Biochemist: One arginine on a target helix touches both CDR1 and CDR3 of the starting nanobody. The target is a bacterial ECF-type RNA polymerase sigma factor, or possibly one domain of it.

Target sequence: MKNLSDELIWRSLKEGNIEAFEILFKNFYPRLFNYGLKISRDIVLTEDSLQDFFLYIYERRQNLSSLETIAPYLFSSYRRFIIKMIQKGKKSRMLRDLDKNMIDLQFTPEEVITKQEATSFREKNLTLILNKLPKRQREVIYLKYYCDLKTIEIAEVMEINYQSVVNTIHKAIKNLREDVSISHLLNS

Starting nanobody: QVQLVETGGGLVQAGGSLRLSCAASGSISSINFMGWFRQAPGKEREFVATISWSGGTTYYADSVKGRFTISRDNGKNMVYLQMHSLKPEDTAIYYCAADDGPLPPSDNDADYWGQGTQVTVSS

Computed backbone of the complex, before any changes:
Amino acid sequence: MKNLSDELIWRSLKEGNIEAFEILFKNFYPRLFNYGLKISRDIVLTEDSLQDFFLYIYERRQNLSSLETIAPYLFSSYRRFIIKMIQKGKKSRMLRDLDKNMIDLQFTPEEVITKQEATSFREKNLTLILNKLPKRQREVIYLKYYCDLKTIEIAEVMEINYQSVVNTIHKAIKNLREDVSISHLLNS
Amino acid sequence: QVQLVETGGGLVQAGGSLRLSCAASGSISSINFMGWFRQAPGKEREFVATISWSGGTTYYADSVKGRFTISRDNGKNMVYLQMHSLKPEDTAIYYCAADDGPLPPSDNDADYWGQGTQVTVSS
Repeated sequence: MKNLSDELIWRSLKEGNIEAFEILFKNFYPRLFNYGLKISRDIVLTEDSLQDFFLYIYERRQNLSSLETIAPYLFSSYRRFIIKMIQKGKKSRMLRDLDKNMIDLQFTPEEVITKQEATSFREKNLTLILNKLPKRQREVIYLKYYCDLKTIEIAEVMEINYQSVVNTIHKAIKNLREDVSISHLLNS
Repeated sequence: QVQLVETGGGLVQAGGSLRLSCAASGSISSINFMGWFRQAPGKEREFVATISWSGGTTYYADSVKGRFTISRDNGKNMVYLQMHSLKPEDTAIYYCAADDGPLPPSDNDADYWGQGTQVTVSS
């Protein structure tokens, strides 16, 4: 979605245009759903929270802030929404103690293999190596490479400063390079 | 239980500047947003500006964009509204607000409110 297109879609939504809402929903639902599922690890809760989240946006549409880009706004807002919903849940005390700054995101073999095919990168232990990263590094890598967010947008989503995101990316890449090197040596 | 206290209101001539301050106290660790709303005589309270507490992302009403700047000092639990190029239509009671919801607050949709401070802009 282009920045110019984002401004038009968002303005049209605020004016009550249902077609703009449908475009917003179709464009963002899959990525937000996958991200929410990483946070909650519960398909039903994620579906319910995301439906409630889009309804919440629609009901408030006329009073929403003007935006130049939609993605960081929706990702940061949904992150807050689903974490609050999890924390209010009655059945899981472990999830109610969720540190909103440190979600425990896990990569699946399927999404890692799919990404490797798209990028021509080949490492057979990449899923295992990725899941060894510290929690913050995993979330930053997921947002960057699976959600296609820019560094400044990731900073907005995770509510940390820009330099912290830059440093986290660098540490993650360094850790990945070291583990890949060790894996290659052990497999040879 | 968040308490908000505004200061810095007063009388200023058109074209002038003013800085509002809001001190927050109490259970502020759960707050996602702090911001400013205003209510002119005979009008409904309207959104002015909000800032994400942890990340510092700012949002402005179109009527004040480019003239007002919201900022925060997390160490002092303070939020500021720097107002420049003030106009008579900026005359209002300005309220500090705080919210723990998922979206930046926009219309009277904040959990906590200060008592307000009067800003009067004369021609």

Structural biologist: That is the target's R80, with both chains numbered sequentially rather than by an antibody scheme. All the structures and outcomes here are computed, and none is measured. We compare each variant with the template, the best design up to that point.

Biochemist: In CDR2, the binder's S54 rests against the target's E159, and G55 hydrogen-bonds to it through the backbone. Is S54H/G55R likely to strengthen binding?

Structural biologist: No, it is predicted to be much weaker, with no reliable bound arrangement. Two large side chains may crowd the loop, though I can't say which matters more. The template stays.

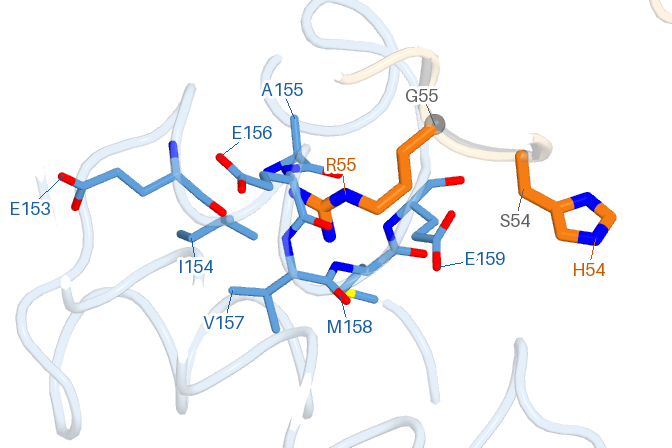
S54H/G55R overlaid on the template's pose beside target residues E153 to E159, with old side chains gray, new ones orange and the target's residues blue. Here and below, any dashes link polar atoms that lie close in one sampled model; only those that persist from model to model count as bonds in the text.

Biochemist: The binder's T57 grazes the target's E156, while D100 in CDR3 makes a salt bridge and a backbone hydrogen bond with the target's K84. Could T57N/D100N cost it some grip?

Structural biologist: No, the predicted grip is about the same, so the template stands. N57 packs against E156 and hydrogen-bonds to its backbone. The binder's N100 keeps the backbone bond but loses the salt bridge, and S52 and G55 lose their bonds to the target's E159. Gains and losses may cancel.

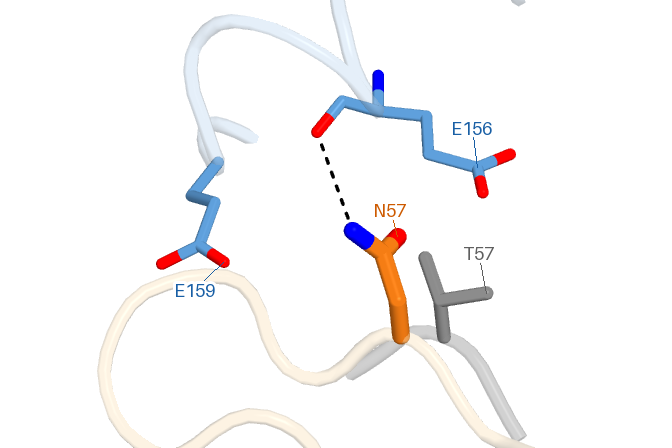
T57N with the target's E156 and E159.

Biochemist: The binder's F33 lies against the target's R80. Its P102 touches the target's Y56, R80 and F81, with a backbone hydrogen bond to R80. What happens with F33Y/P102D?

Structural biologist: Predicted binding drops sharply, and no convincing complex emerges. Placing aspartate among aromatic rings could be costly, but the tyrosine's hydroxyl may contribute too. Neither is kept.

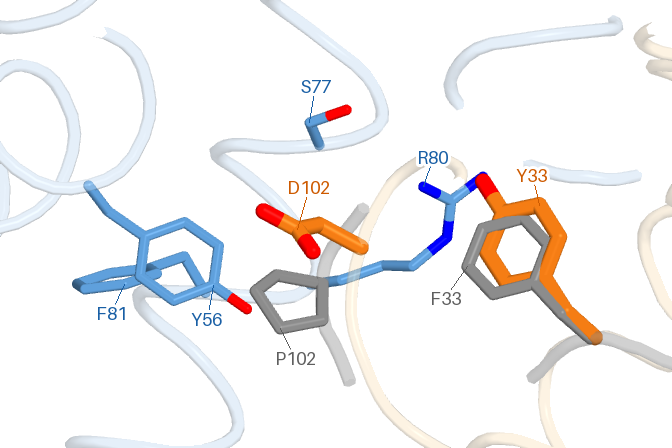
F33Y/P102D overlaid on the template's pose, with the target's Y56, S77, R80 and F81.

Biochemist: L103 in CDR3 packs against the target's Y56 and Y73. Is L103I likely to improve binding?

Structural biologist: Yes, it is predicted to, and this becomes the template. I103 touches the same tyrosines. Elsewhere, the binder's T57 settles against the target's E156, and G55 loses its bond to the target's E159. Isoleucine's branching near the backbone may suit the loop, but the contacts don't really explain the gain.

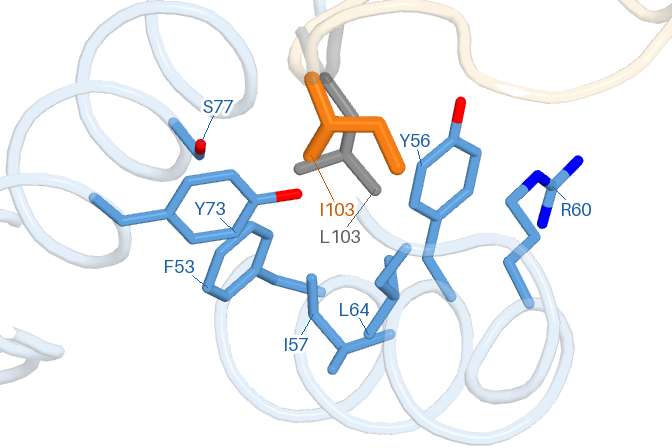
L103I among the target's F53, Y56, I57, R60, L64, Y73 and S77.

Biochemist: S29 in CDR1 only brushes the target's K100, and the binder's P104 sits against the target's Y73. Could S29R/P104S loosen the hold?

Structural biologist: Yes, greatly in the prediction, which finds no dependable pose. Serine gives up proline's rigidity and its ring against the tyrosine, while arginine brings positive charge near a lysine. Either could be responsible, and both are dropped.

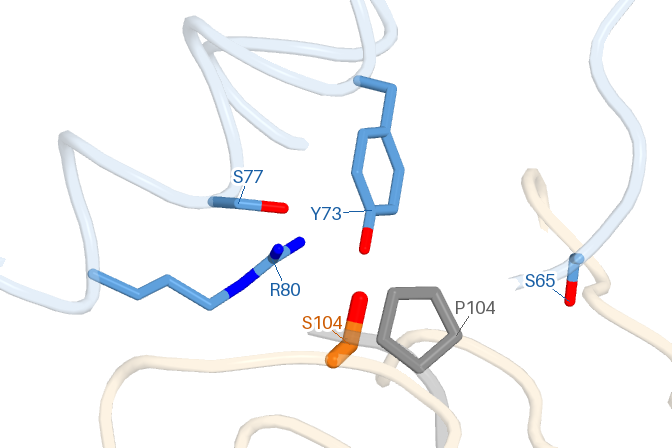
P104S with the target's S65, Y73, S77 and R80.

Biochemist: Take the binder's F33 again, against the target's R80. What does F33Q alone do?

Structural biologist: Computed binding falls steeply, without a settled pose, so we keep phenylalanine. An aromatic face pairs well with arginine's flat, charged end, and glutamine probably can't replace that. The ring may also support the binder's own loops.

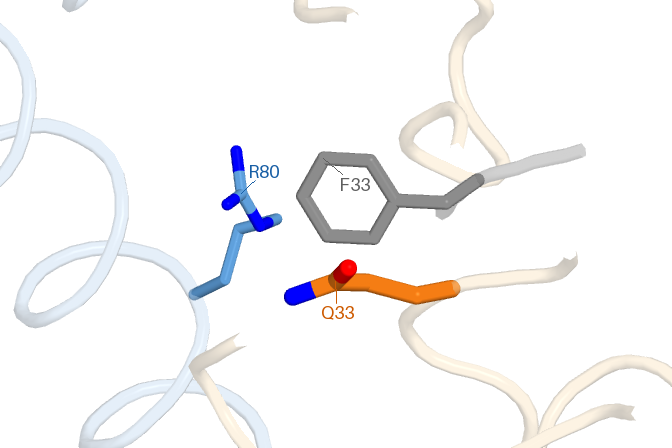
F33Q beside the target's R80.

Biochemist: S106 in CDR3 hydrogen-bonds to the backbone of the target's N63. Is S106E likely to strengthen binding?

Structural biologist: No, it probably weakens it a great deal, and we discard it. The model can't place the binder with confidence. A long, charged side chain may fit poorly so near the target's backbone.

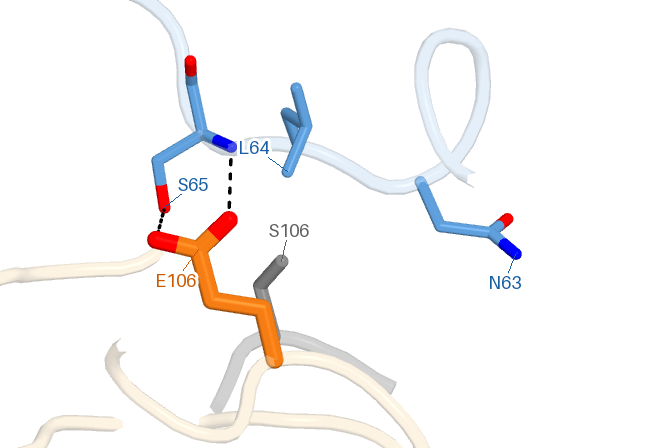
S106E with the target's N63, L64 and S65.

Biochemist: Could P102W cost some grip, given that this binder proline nestles against the target's Y56, R80 and F81?

Structural biologist: Yes, the predicted grip is far looser, with no trustworthy complex. Tryptophan is probably too bulky for the space, and it removes proline's constraint on the backbone. The template is unchanged.

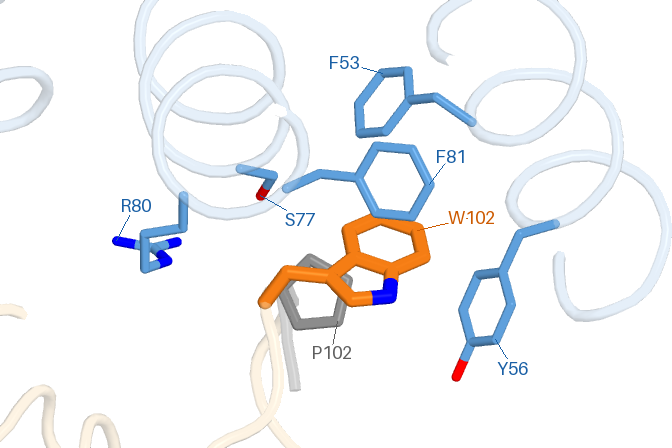
P102W among the target's F53, Y56, S77, R80 and F81.

Biochemist: The binder's S54 still rests on the target's E159, and S106 still bonds to the backbone of the target's N63. Suppose we introduce S54R/S106P?

Structural biologist: Predicted binding increases greatly, giving a new template. R54 forms a salt bridge with E159, despite the target's positive K100 nearby. P106 only skims the target's R60, so serine's hydrogen bond seems dispensable. The pose also shifts. In the binder's framework, Y60 makes a backbone hydrogen bond to the target's S65, and D62 gains a salt bridge to the target's K14 and a hydrogen bond to its S66. The binder's P102, I103 and D107 lose contact with the target's Y56, Y73 and N63, respectively. Charge pairing and a stiffer CDR3 could both help, but I can't divide the credit.

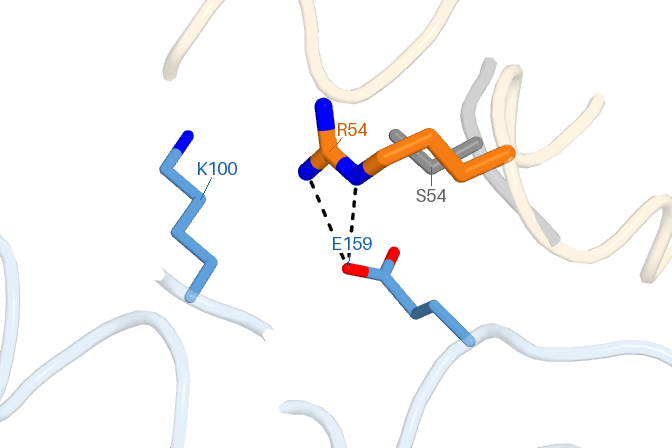
S54R with the target's K100 and E159.

Biochemist: N32 in CDR1 touches the target's R80. The binder's D107 now packs and forms a salt bridge with the target's R60, and hydrogen-bonds to the target's Y56. Is N32L/D107S likely to bind better?

Structural biologist: No, it is expected to bind far worse, and its placement is uncertain. Serine is short and neutral, so it can't supply that salt bridge. That is a plausible cause, though leucine arrives with it. The template stays.

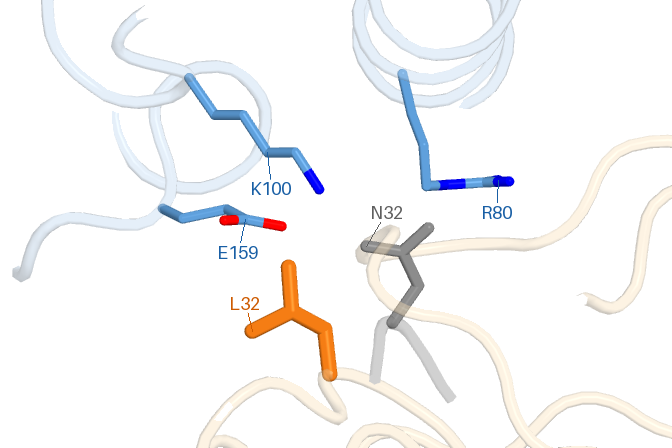
N32L with the target's R80, K100 and E159.

Biochemist: The binder's N32 remains against the target's R80, and G101 in CDR3 has no lasting target contact. Could N32L/G101H weaken the hold?

Structural biologist: No, the modelled hold tightens, and both enter the template. H101 packs against the target's Y56, while L32 hardly reaches R80. The binder's R54 gains contact with the target's N101, and P102 with the target's K84, though D107 loses its bond to Y56. The new ring contact may explain the gain, but neither substitution appears alone. Leucine's acceptance here also points toward D107S as the previous variant's problem.

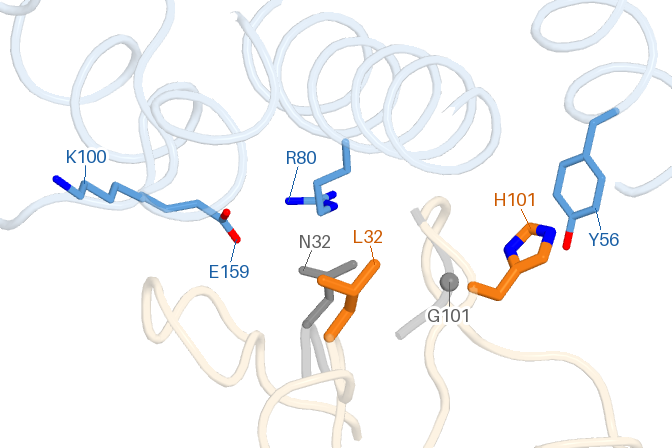
N32L/G101H with the target's Y56, R80, K100 and E159.

Biochemist: The binder's G55 now just grazes the target's E159. What happens with G55R by itself?

Structural biologist: Binding decreases sharply in the prediction, so glycine stays. R55 does hydrogen-bond to the backbone of the target's A155 and I160, and packs against A155, E156 and E159. But the binder's S52 loses its bond to E159, and R54 no longer packs against E159 or the target's N101. Arginine seems to gain contacts at its neighbors' expense, which may also bear on S54H/G55R.

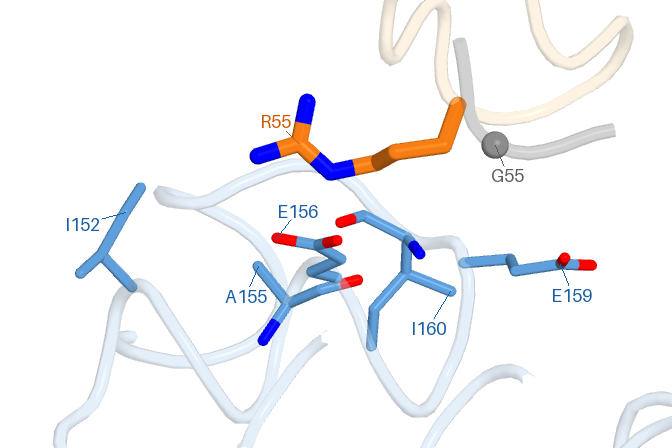
G55R with the target's I152, A155, E156, E159 and I160.

Biochemist: The binder's I103 now sits among the target's F53, Y56, S77 and F81, with F33 still on the target's R80. Is F33I/I103S likely to strengthen binding?

Structural biologist: No, a large loss is predicted, with no credible pose, and neither is kept. Serine would leave a largely aromatic pocket underfilled, and isoleucine offers R80 no ring. Either might be enough.

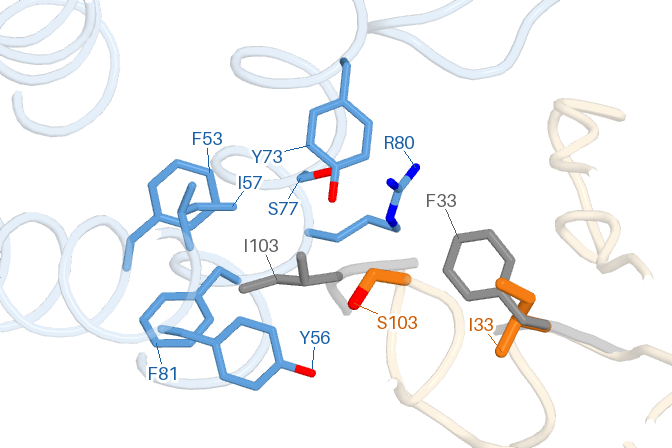
F33I/I103S overlaid on the template's pose, with the target's F53, Y56, I57, Y73, S77, R80 and F81.

Biochemist: The binder's P102 touches the target's R80, F81 and K84, with its backbone bonded to R80. Its D107 pairs with the target's R60. Could P102V/D107T cost some grip?

Structural biologist: Yes, the computed grip loosens greatly, so the template stands. V102 keeps all of proline's contacts. T107 still touches R60 but has no salt bridge, and the binder's H101 comes off the target's Y56. I suspect the lost charge, as with D107S, although a more flexible loop could contribute.

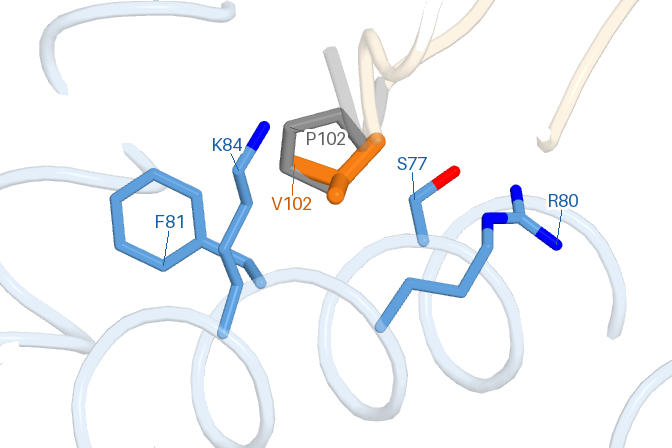
P102V with the target's S77, R80, F81 and K84.

Biochemist: S52 in CDR2 hydrogen-bonds to the target's E159. What does S52A do?

Structural biologist: Predicted binding stays about level, and the template keeps serine. Alanine loses the bond and scarcely contacts E159. That bond apparently adds little, perhaps because the binder's R54 already engages the glutamate.

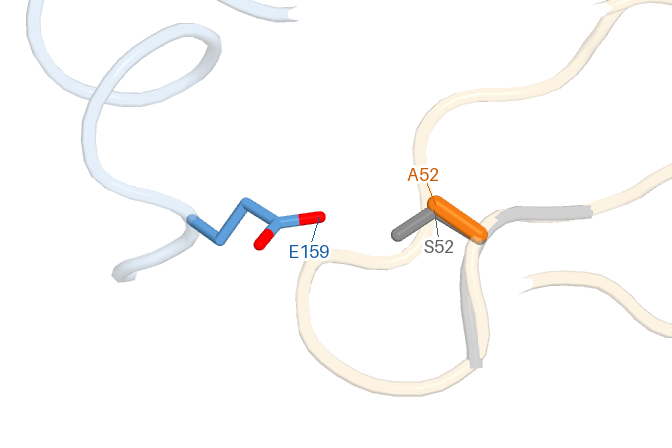
S52A beside the target's E159.

Biochemist: Y59 in CDR2 packs against the target's S65 and Y73 and hydrogen-bonds to its E156, while the binder's F33 leans on the target's R80. Is F33L/Y59K likely to improve binding?

Structural biologist: No, it probably weakens it severely, and no clear complex is predicted. Lysine could in principle pair with E156, but it lacks tyrosine's broad face, and leucine removes another ring. Their effects can't be separated, and both are dropped.

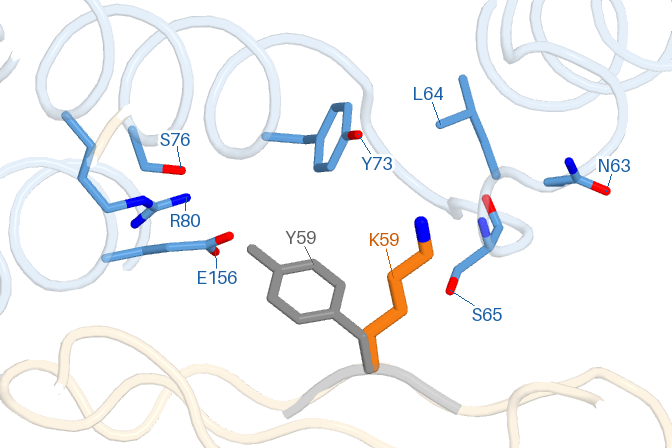
Y59K overlaid on the template's pose, with the target's N63, L64, S65, Y73, S76, R80 and E156.

Biochemist: Which design comes out best overall?

Structural biologist: The one carrying N32L/S54R/G101H/L103I/S106P. It is predicted to bind far better than the start, with a confidently modelled interface.

Final nanobody: QVQLVETGGGLVQAGGSLRLSCAASGSISSILFMGWFRQAPGKEREFVATISWRGGTTYYADSVKGRFTISRDNGKNMVYLQMHSLKPEDTAIYYCAADDHPIPPPDNDADYWGQGTQVTVSS

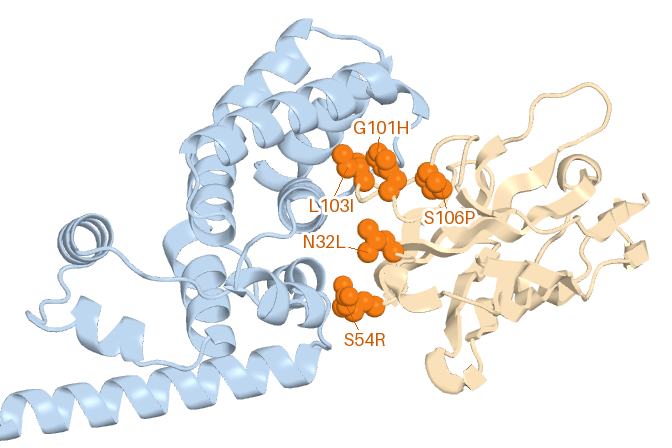
The whole final complex, with the target pale blue, the binder pale orange and side chains that differ from the start as orange spheres.

Biochemist: So what does this target want from a binder?

Structural biologist: The predictions favor a compact, largely nonpolar CDR3 against the target's aromatic helical surface. That means P102 against R80 and F81, I103 among F53, Y56 and F81, and P104 and P105 against Y73 and L64. The binder's H101 adds a ring against Y56, and proline suits position 106, though both arrive with partner substitutions. Outside CDR3, the predictions favor aromatic binder residues: F33 on the target's R80 and, less certainly, Y59 on its Y73.

Around that core, they favor complementary charges: the binder's R54 with the target's E159, D107 with R60, and framework D62 with K14. The binder's D100 salt bridge and S52 hydrogen bond look more negotiable. The clearest things to avoid in the binder are glutamine at 33, arginine at 55, tryptophan at 102 and glutamate at 106. Paired substitutions also caution against other replacements for F33, small polar residues at 103 or 104, and losing the acid at 107.